A histidine on one of the helices of AtuR is the landmark of this site, with a tyrosine, several arginines and a hydrophobic patch sharing the same surface. The target is AtuR from Maricaulaceae, a MerR family transcriptional regulator of citronellol degradation, and the binder is a nanobody.

Target sequence: MAQTSARTKAGEASETLYGIADLAAHFDISQRTIRFYEDKGLISPKRVGTQRIYTETDRQRLSLILRAKAIGSKLSEIRTFLELFGREGEGRERQLRYVIERTGEKIAELEDKRRQIDETLDELRIIHEGSKERLRKLKG

Starting nanobody: QVQLQESGGGLVQAGGSLRLSCAASGSISRFSDMGWYRQAPGKQREFVAISRIRGTGYAGSVKGRFTISRDNAKNTVYLQMNSLEPEDTAVYYCNVLEGMDDYWGQGTQVTVSA

Here is the predicted structure of the unmutated complex.
Amino acid sequence: MAQTSARTKAGEASETLYGIADLAAHFDISQRTIRFYEDKGLISPKRVGTQRIYTETDRQRLSLILRAKAIGSKLSEIRTFLELFGREGEGRERQLRYVIERTGEKIAELEDKRRQIDETLDELRIIHEGSKERLRKLKG
Amino acid sequence: QVQLQESGGGLVQAGGSLRLSCAASGSISRFSDMGWYRQAPGKQREFVAISRIRGTGYAGSVKGRFTISRDNAKNTVYLQMNSLEPEDTAVYYCNVLEGMDDYWGQGTQVTVSA
Repeated sequence: MAQTSARTKAGEASETLYGIADLAAHFDISQRTIRFYEDKGLISPKRVGTQRIYTETDRQRLSLILRAKAIGSKLSEIRTFLELFGREGEGRERQLRYVIERTGEKIAELEDKRRQIDETLDELRIIHEGSKERLRKLKG
Repeated sequence: QVQLQESGGGLVQAGGSLRLSCAASGSISRFSDMGWYRQAPGKQREFVAISRIRGTGYAGSVKGRFTISRDNAKNTVYLQMNSLEPEDTAVYYCNVLEGMDDYWGQGTQVTVSA
């Protein structure tokens, strides 16, 4: 089997570095959002002069933060999850059990909210059509 | 587990075009993020483009020249590279983020001659 001549040796593959603008574009978020998570201690860029330099680790942590946020995790929960990230064996099992529990709780919450939204929409449709009829009669 | 297969690299003259493909197989969902990075000789790997369920993102150096697109039925992401310049010469890597897991391809060489 021919080794691909394009295979980059591990020692030659530099860690990806990001300025804040490229990291923001990567995730389609604002630079302010990135600084918010930095201020909360969830990501820790290096300072080189006046520039913040983010690493592959920062990108990985940010992707986890955003995924956890999307399932409704609080910052304290996100911090706990990040402490488990990258572990194997027992640590990975704890990470997976945590995710199963949190996503199960979020699914139930969202299902209840969907029911409430449907009820609200039903009411709004009645009000909307009723108001259109009243306006028609008033202008009539 | 996700396996990635890049293709479409090669040699092209400046001003030309290439289209890269990355087919993902295994346990992958439509919610995955799929994207491209590149590494030129002696340089750090840099972000190129990403396709997410809610949109796309591009590095400033390629915006307007490169277009990422995705075929969810085939779990394949494409990078259309137009107006290629010698500075685009690099190994291009496919990346997939599925759930909490990152996967990387082995890369495909793109060489742009003057």

Every structure and outcome here is computed, and no affinity has been measured. Numbering runs sequentially along each chain rather than following an antibody scheme.

At the start, that histidine, the target's His26, meets the binder's Tyr37, Phe47, Ile50 and Arg52. In CDR3, Met100 lies against the target's Leu64, Phe81 and Val99, while Asp101 and Asp102 pair with its Arg92 and Arg59. Each design adds mutations to the reference, meaning the best design so far, and is compared with it.

## Design 1: F31L/I50K

The binder's Phe31 in CDR1 has no steady contact, while Ile50 in CDR2 rests against the target's His26. Carrying F31L/I50K, the binder is predicted to attach less firmly, so both mutations are dropped.

The complex cannot be placed with confidence. A charged lysine may suit the histidine ring poorly, but either mutation could be responsible.

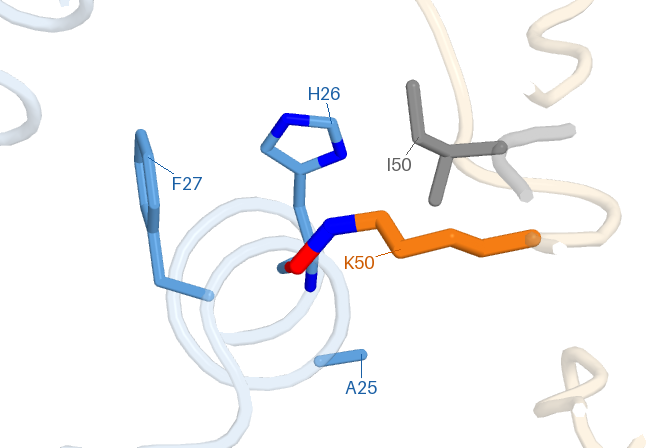
I50K beside the target's Ala25, His26 and Phe27, with the old side chain gray, the new one orange and target residues blue. In every panel, a dashed line is a polar contact in that particular model; the text goes by what most predictions agree on, which may be fewer bonds.

## Design 2: A59R/N95D

The binder's Ala59 in CDR2 grazes the target's Asp22, and Asn95, at the base of CDR3, grazes the target's Arg59. The prediction for A59R/N95D is essentially no change in binding, and the reference stands.

Both new residues form salt bridges with those partners, and the binder's Asp33 gains one with the target's Arg67. However, Met100 loses the target's Val99. Exposed ion pairs compete with water, so they may add little.

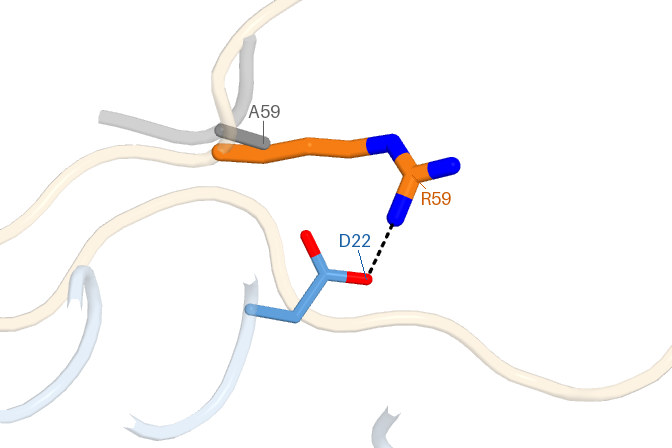
A59R with the target's Asp22.

## Design 3: E98N

The binder's Glu98 in CDR3 makes no lasting contact with the target. Following E98N, predicted affinity decreases sharply, and glutamate stays.

No reliable pose emerges, and the contacts do not explain why. Glu98 might support the loop's shape or provide useful charge near the target's arginines.

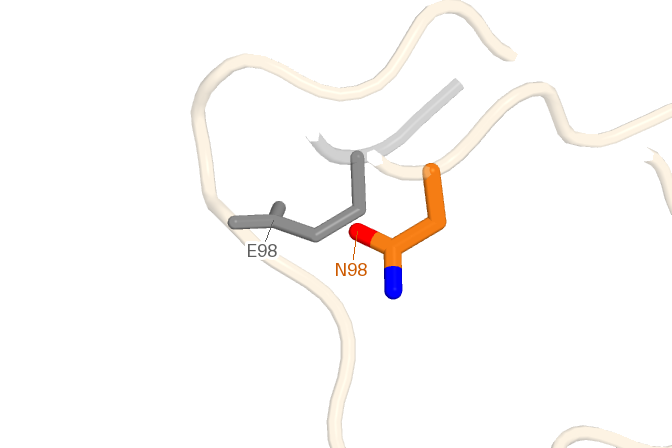
E98N, with no target residue close enough to be drawn.

## Design 4: F31I

This mutation replaces only the binder's Phe31, which has no steady partner. Introducing F31I increases predicted affinity, making this the new reference.

The pose shifts, and the backbone of Ile31 hydrogen-bonds to the target's Arg67, although the binder's Arg52 loses its salt bridge with the target's Asp28. Since the new bond uses the backbone, isoleucine probably helps indirectly, perhaps by changing how CDR1 sits.

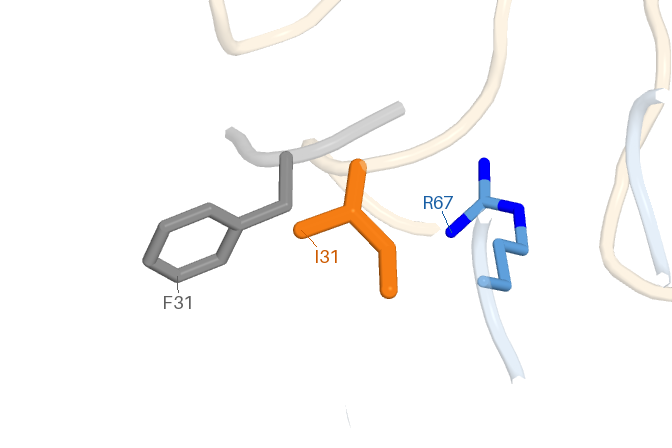
F31I with the target's Arg67.

## Design 5: R52H/Y103S

The binder's Arg52 hydrogen-bonds to the backbone of the target's His26 and Phe27 and leans on Phe27. Tyr103 in CDR3 lies against the target's Ser5 and Arg7. With R52H/Y103S, the binder is expected to attach less firmly, and neither mutation is kept.

The model finds no convincing placement. Histidine lacks arginine's reach and its array of hydrogen-bond donors, a plausible cause, though Y103S may contribute.

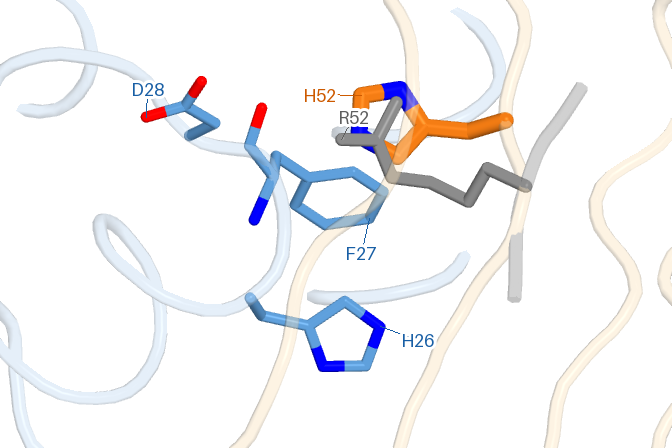
R52H with the target's His26, Phe27 and Asp28.

## Design 6: I31S/Y58M

The binder's Ile31 holds the target's Arg67 through its backbone, and Tyr58 in CDR2 only brushes the target's Ala25. I31S/Y58M gives a worse predicted binder and is set aside.

Ser31 keeps the backbone bond, and Met58 remains marginal. Some contacts appear elsewhere, but Phe47 loses the target's Tyr18 and Met100 loses its Gln95. Keeping the Arg67 bond is apparently not enough, and the lost packing may matter.

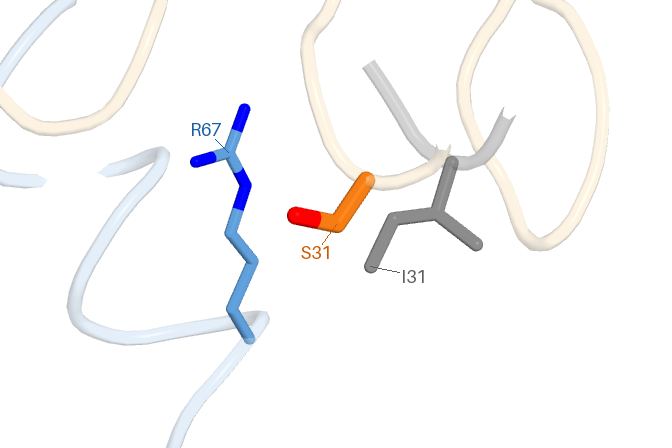
I31S with the target's Arg67.

## Design 7: L97S/M100W

In CDR3, Leu97 lightly touches the target's Arg59 and Ser63, while Met100 nestles against its Leu64, Arg92 and Gln95. Computed affinity falls steeply after L97S/M100W, so the reference is unchanged.

There is no dependable pose to inspect. A rigid tryptophan may not fit where flexible methionine does, and serine removes hydrophobic surface. The two effects cannot be separated here.

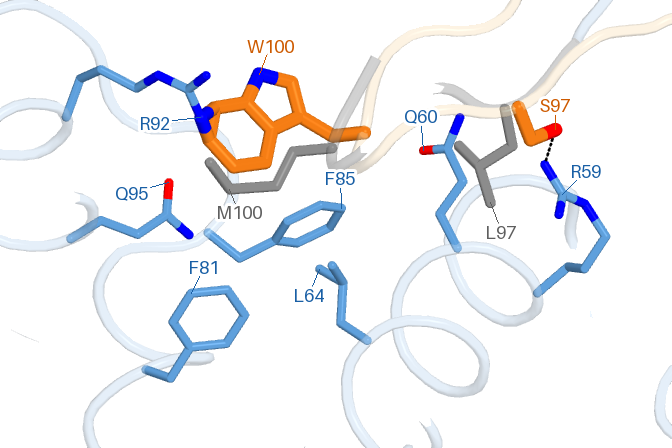
L97S/M100W with the target's Arg59, Gln60, Leu64, Phe81, Phe85, Arg92 and Gln95.

## Design 8: G99Y/Y103F

The binder's Gly99 in CDR3 has no steady contact, and Tyr103 lies against the target's Ser5 and Arg7. Introducing G99Y/Y103F leaves predicted affinity about the same, and the pair is not retained.

Tyr99 reaches the target's Leu96 and Val99, while Phe103 has no stable partner. A gain at one position may offset a loss at the other, or both may matter little.

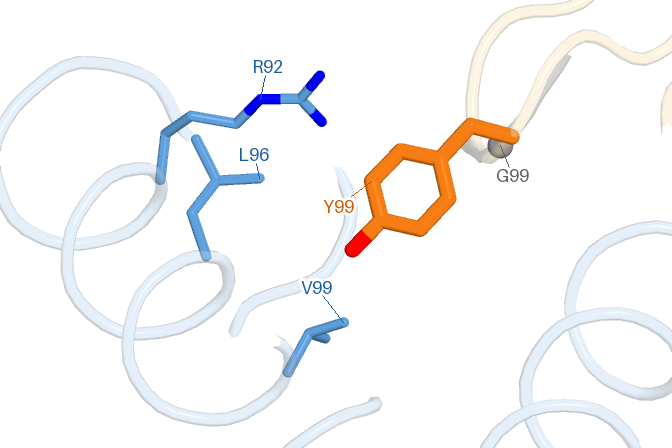
G99Y with the target's Arg92, Leu96 and Val99.

## Design 9: I53R/G99L

Neither Ile53 in CDR2 nor Gly99 in CDR3 steadily touches the target. Carrying I53R/G99L, the binder should attach more firmly according to the prediction, and this becomes the reference.

Arg53 also finds no partner. Leu99 settles against the target's Arg67 and Val99, and neighboring Met100 picks up the target's Leu96. Better coverage of the hydrophobic patch is the likeliest explanation, although G99L is not tested alone.

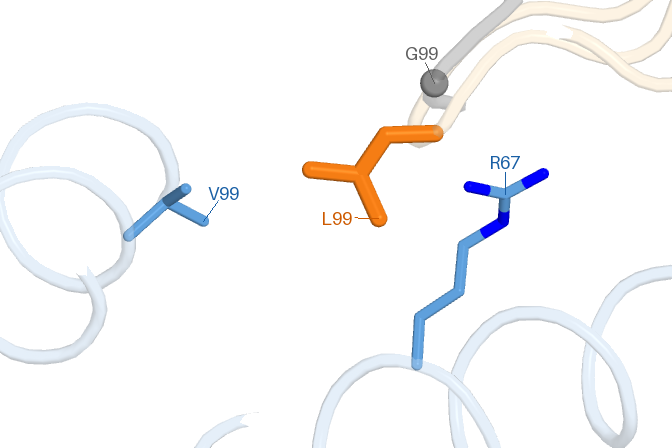
G99L with the target's Arg67 and Val99.

## Design 10: D33S/Y103W

The binder's Asp33 in CDR1 now forms a salt bridge with the target's Arg67, and Tyr103 skims its Arg7. For D33S/Y103W, the model shows no real change in binding, so the reference stays.

Ser33 gives up the bridge, Trp103 lies against Arg7, and the backbone of the binder's Leu4 bonds to the target's Ser5. The bridge seems dispensable, unless these new contacts compensate for it.

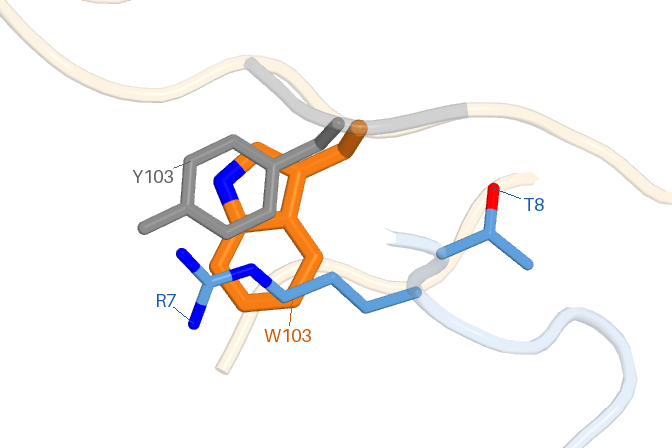
Y103W with the target's Arg7 and Thr8.

## Design 11: G57R/L97F

The binder's Gly57 in CDR2 brushes the target's Ala25, and Leu97 sits at the edge of its Arg59, Ser63 and Arg67. Predicted affinity is roughly maintained following G57R/L97F, and neither mutation carries forward.

Arg57 bonds to the Ala25 backbone and pairs with the target's Asp28, while Phe97 presses against Ser63 and Arg67. The pose shifts, and framework contacts with the target's Glu15, Thr16 and Tyr18 are traded for others. The interface looks rearranged more than improved.

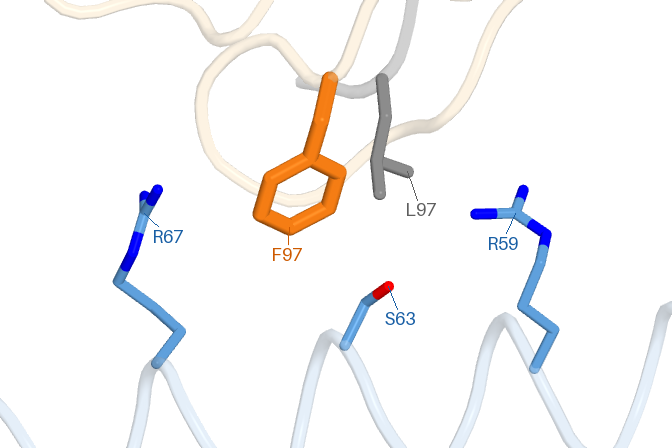
L97F with the target's Arg59, Ser63 and Arg67.

## Design 12: D102N/Y103E

The binder's Asp102 pairs with the target's Arg59 but also sits near its like-charged Glu56. Tyr103 has only a glancing contact with the target's Arg7. Introducing D102N/Y103E raises computed affinity, giving a new reference.

Asn102 hydrogen-bonds to the target's Glu56, Arg59 and Gln60, while Glu103 has no steady partner. The binder's Tyr37 and Asn95 also gain bonds to Arg59. A neutral amide can engage both charges without repulsion, which probably helps, though Y103E may share the credit.

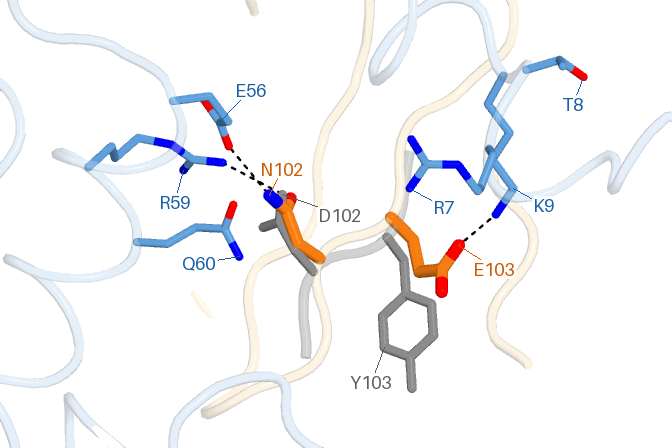
D102N/Y103E with the target's Arg7, Thr8, Lys9, Glu56, Arg59 and Gln60.

## Design 13: I50F/N95R

The binder's Ile50 rests on the target's His26, and Asn95 hydrogen-bonds to its Arg59. Carrying I50F/N95R, the binder is predicted to attach far less firmly, and both are discarded.

Phe50 still meets His26. Arg95 pairs with the target's Glu56 but brings positive charge close to Arg59. The pose moves, breaking Tyr37's bond to Arg59 and the links from Ile31 and Asp33 to the target's Arg67. Repulsion and extra bulk are both plausible causes.

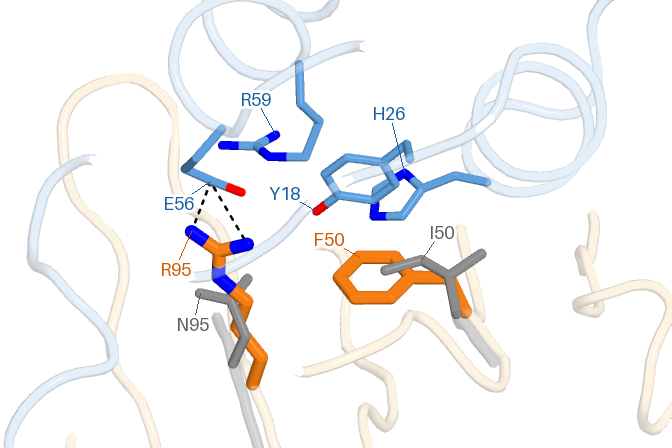
I50F/N95R with the target's Tyr18, His26, Glu56 and Arg59.

## Design 14: D33Y/I50V

The binder's Asp33 is paired with the target's Arg67, and Ile50 contacts its His26. D33Y/I50V yields a better predicted binder and takes over as the reference.

Tyr33 lies against the target's His26 and Phe27, and Val50 keeps the His26 contact. The binder's Arg52 regains its salt bridge with the target's Asp28 and a bond to its Ala25 backbone. Aromatic packing seems to be worth more than the lost ion pair, and the smaller valine may make room for it.

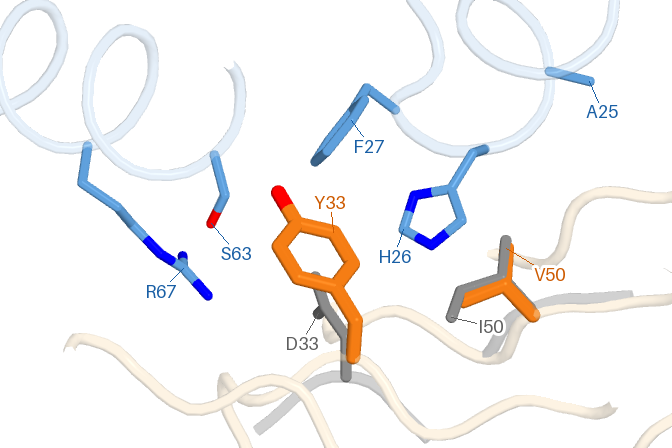
D33Y/I50V with the target's Ala25, His26, Phe27, Ser63 and Arg67.

## Design 15: I31L/Y33D

The binder's Ile31 both bonds to and leans on the target's Arg67, while Tyr33 covers its His26 and Phe27. Modelled affinity decreases following I31L/Y33D, so the reference holds.

Leu31 retains only the backbone bond. Asp33 returns to Arg67, and Arg52 loses its contacts with the target's Asp28 and Ala25. Because Val50 is still present, this suggests Tyr33 helps position Arg52, though I31L clouds the comparison.

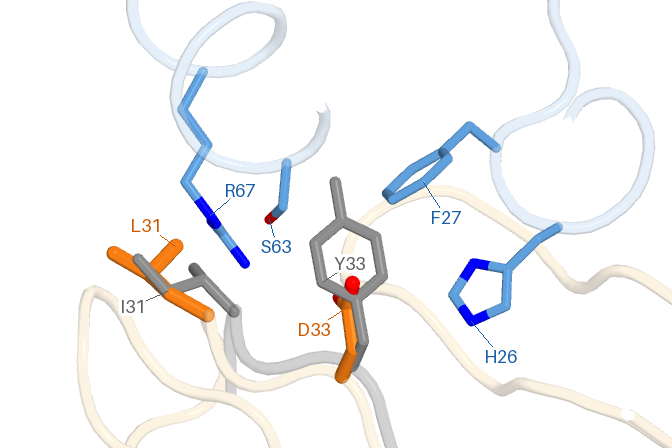
I31L/Y33D with the target's His26, Phe27, Ser63 and Arg67.

## Design 16: S32V/L99F

The binder's Ser32 in CDR1 grazes the target's Arg67, and Leu99 contacts the target's Val99. Introducing S32V/L99F lowers predicted affinity, and the pair is dropped.

Val32 stays peripheral. Phe99 spreads over the target's Leu64, Arg67 and Val99, but Ile31 loses its bond to Arg67 and Tyr37 loses the target's Thr16. The ring may crowd Arg67, although Tyr99 was tolerated in design 8, and valine could instead be disturbing CDR1.

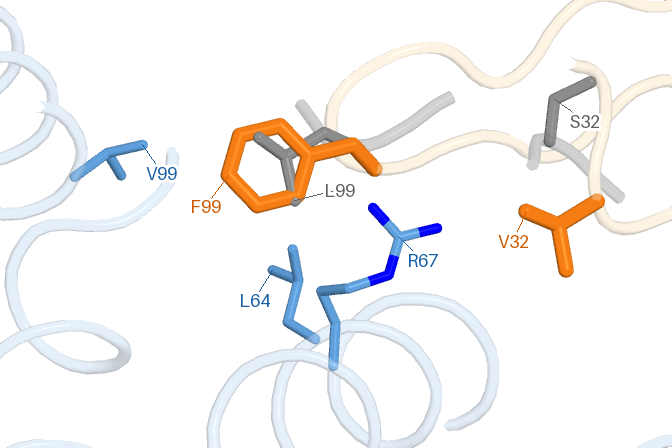
S32V/L99F with the target's Leu64, Arg67 and Val99.

## Design 17: G57L/N95Y

The binder's Gly57 just reaches the target's Ala25, and Asn95 hydrogen-bonds to its Arg59. With G57L/N95Y, the binder is expected to attach much less firmly, and neither mutation is kept.

No trustworthy pose is found. Position 57 accepted arginine in design 11, whereas both large replacements at 95 accompany steep predicted losses. That points toward crowding by Tyr95 without clearing Leu57.

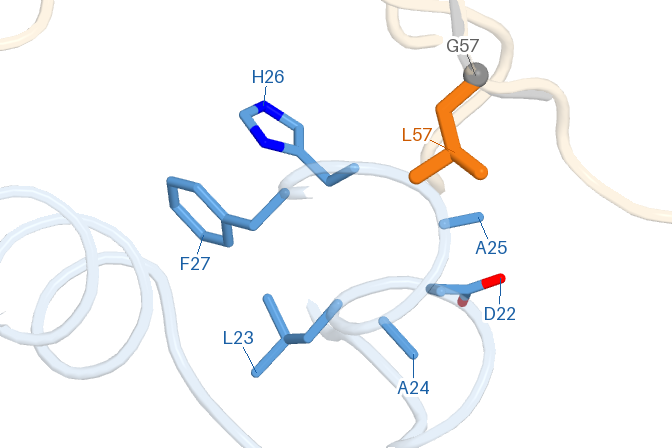
G57L laid onto the reference's pose, with the target's Asp22, Leu23, Ala24, Ala25, His26 and Phe27.

## What the predictions favor

The best overall is design 14, which carries F31I/D33Y/I50V/I53R/G99L/D102N/Y103E. It has a confidently modelled interface and is predicted to bind far better than the start.

Final nanobody: QVQLQESGGGLVQAGGSLRLSCAASGSISRISYMGWYRQAPGKQREFVAVSRRRGTGYAGSVKGRFTISRDNAKNTVYLQMNSLEPEDTAVYYCNVLELMDNEWGQGTQVTVSA

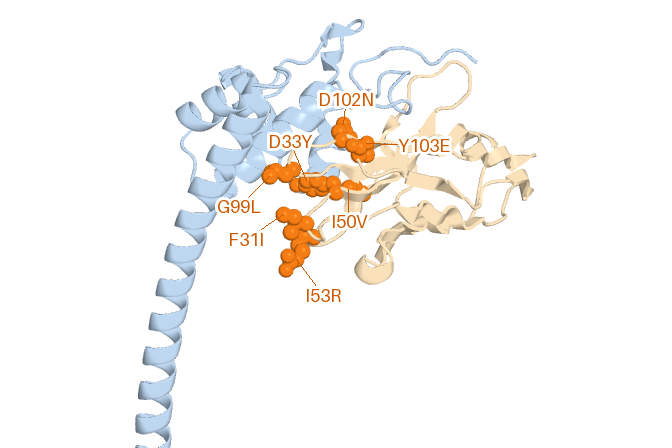
The whole final complex, with the target pale blue, the binder pale orange and side chains that differ from the start as orange spheres.

Around the target's His26 and Phe27, the predictions favor an aromatic at binder position 33, a compact aliphatic residue at 50 and arginine at 52 to reach the backbone and Asp28. The framework's Tyr37 and Phe47 complete the contact with His26, while Gln39, Gln44 and Arg45 follow the target's loop from Ser14 to Leu17.

At the target's Arg67, isoleucine is the favored residue at binder position 31. The hydrophobic patch around its Phe81, Leu96 and Val99 suits the binder's Leu99 and Met100, with Asp101 pairing with the target's Arg92 alongside. The mixed charges of the target's Glu56 and Arg59 suit small hydrogen-bonding side chains, here the binder's Asn95 and Asn102.

The predictions argue against replacing Glu98, despite its lack of steady contacts. Less certainly, since these come from paired mutations, they disfavor large residues at 95, lysine or phenylalanine at 50, histidine at 52 and tryptophan at 100. Extra salt bridges alone bring no clear predicted gain, and the favored designs combine close packing with well-matched hydrogen bonds.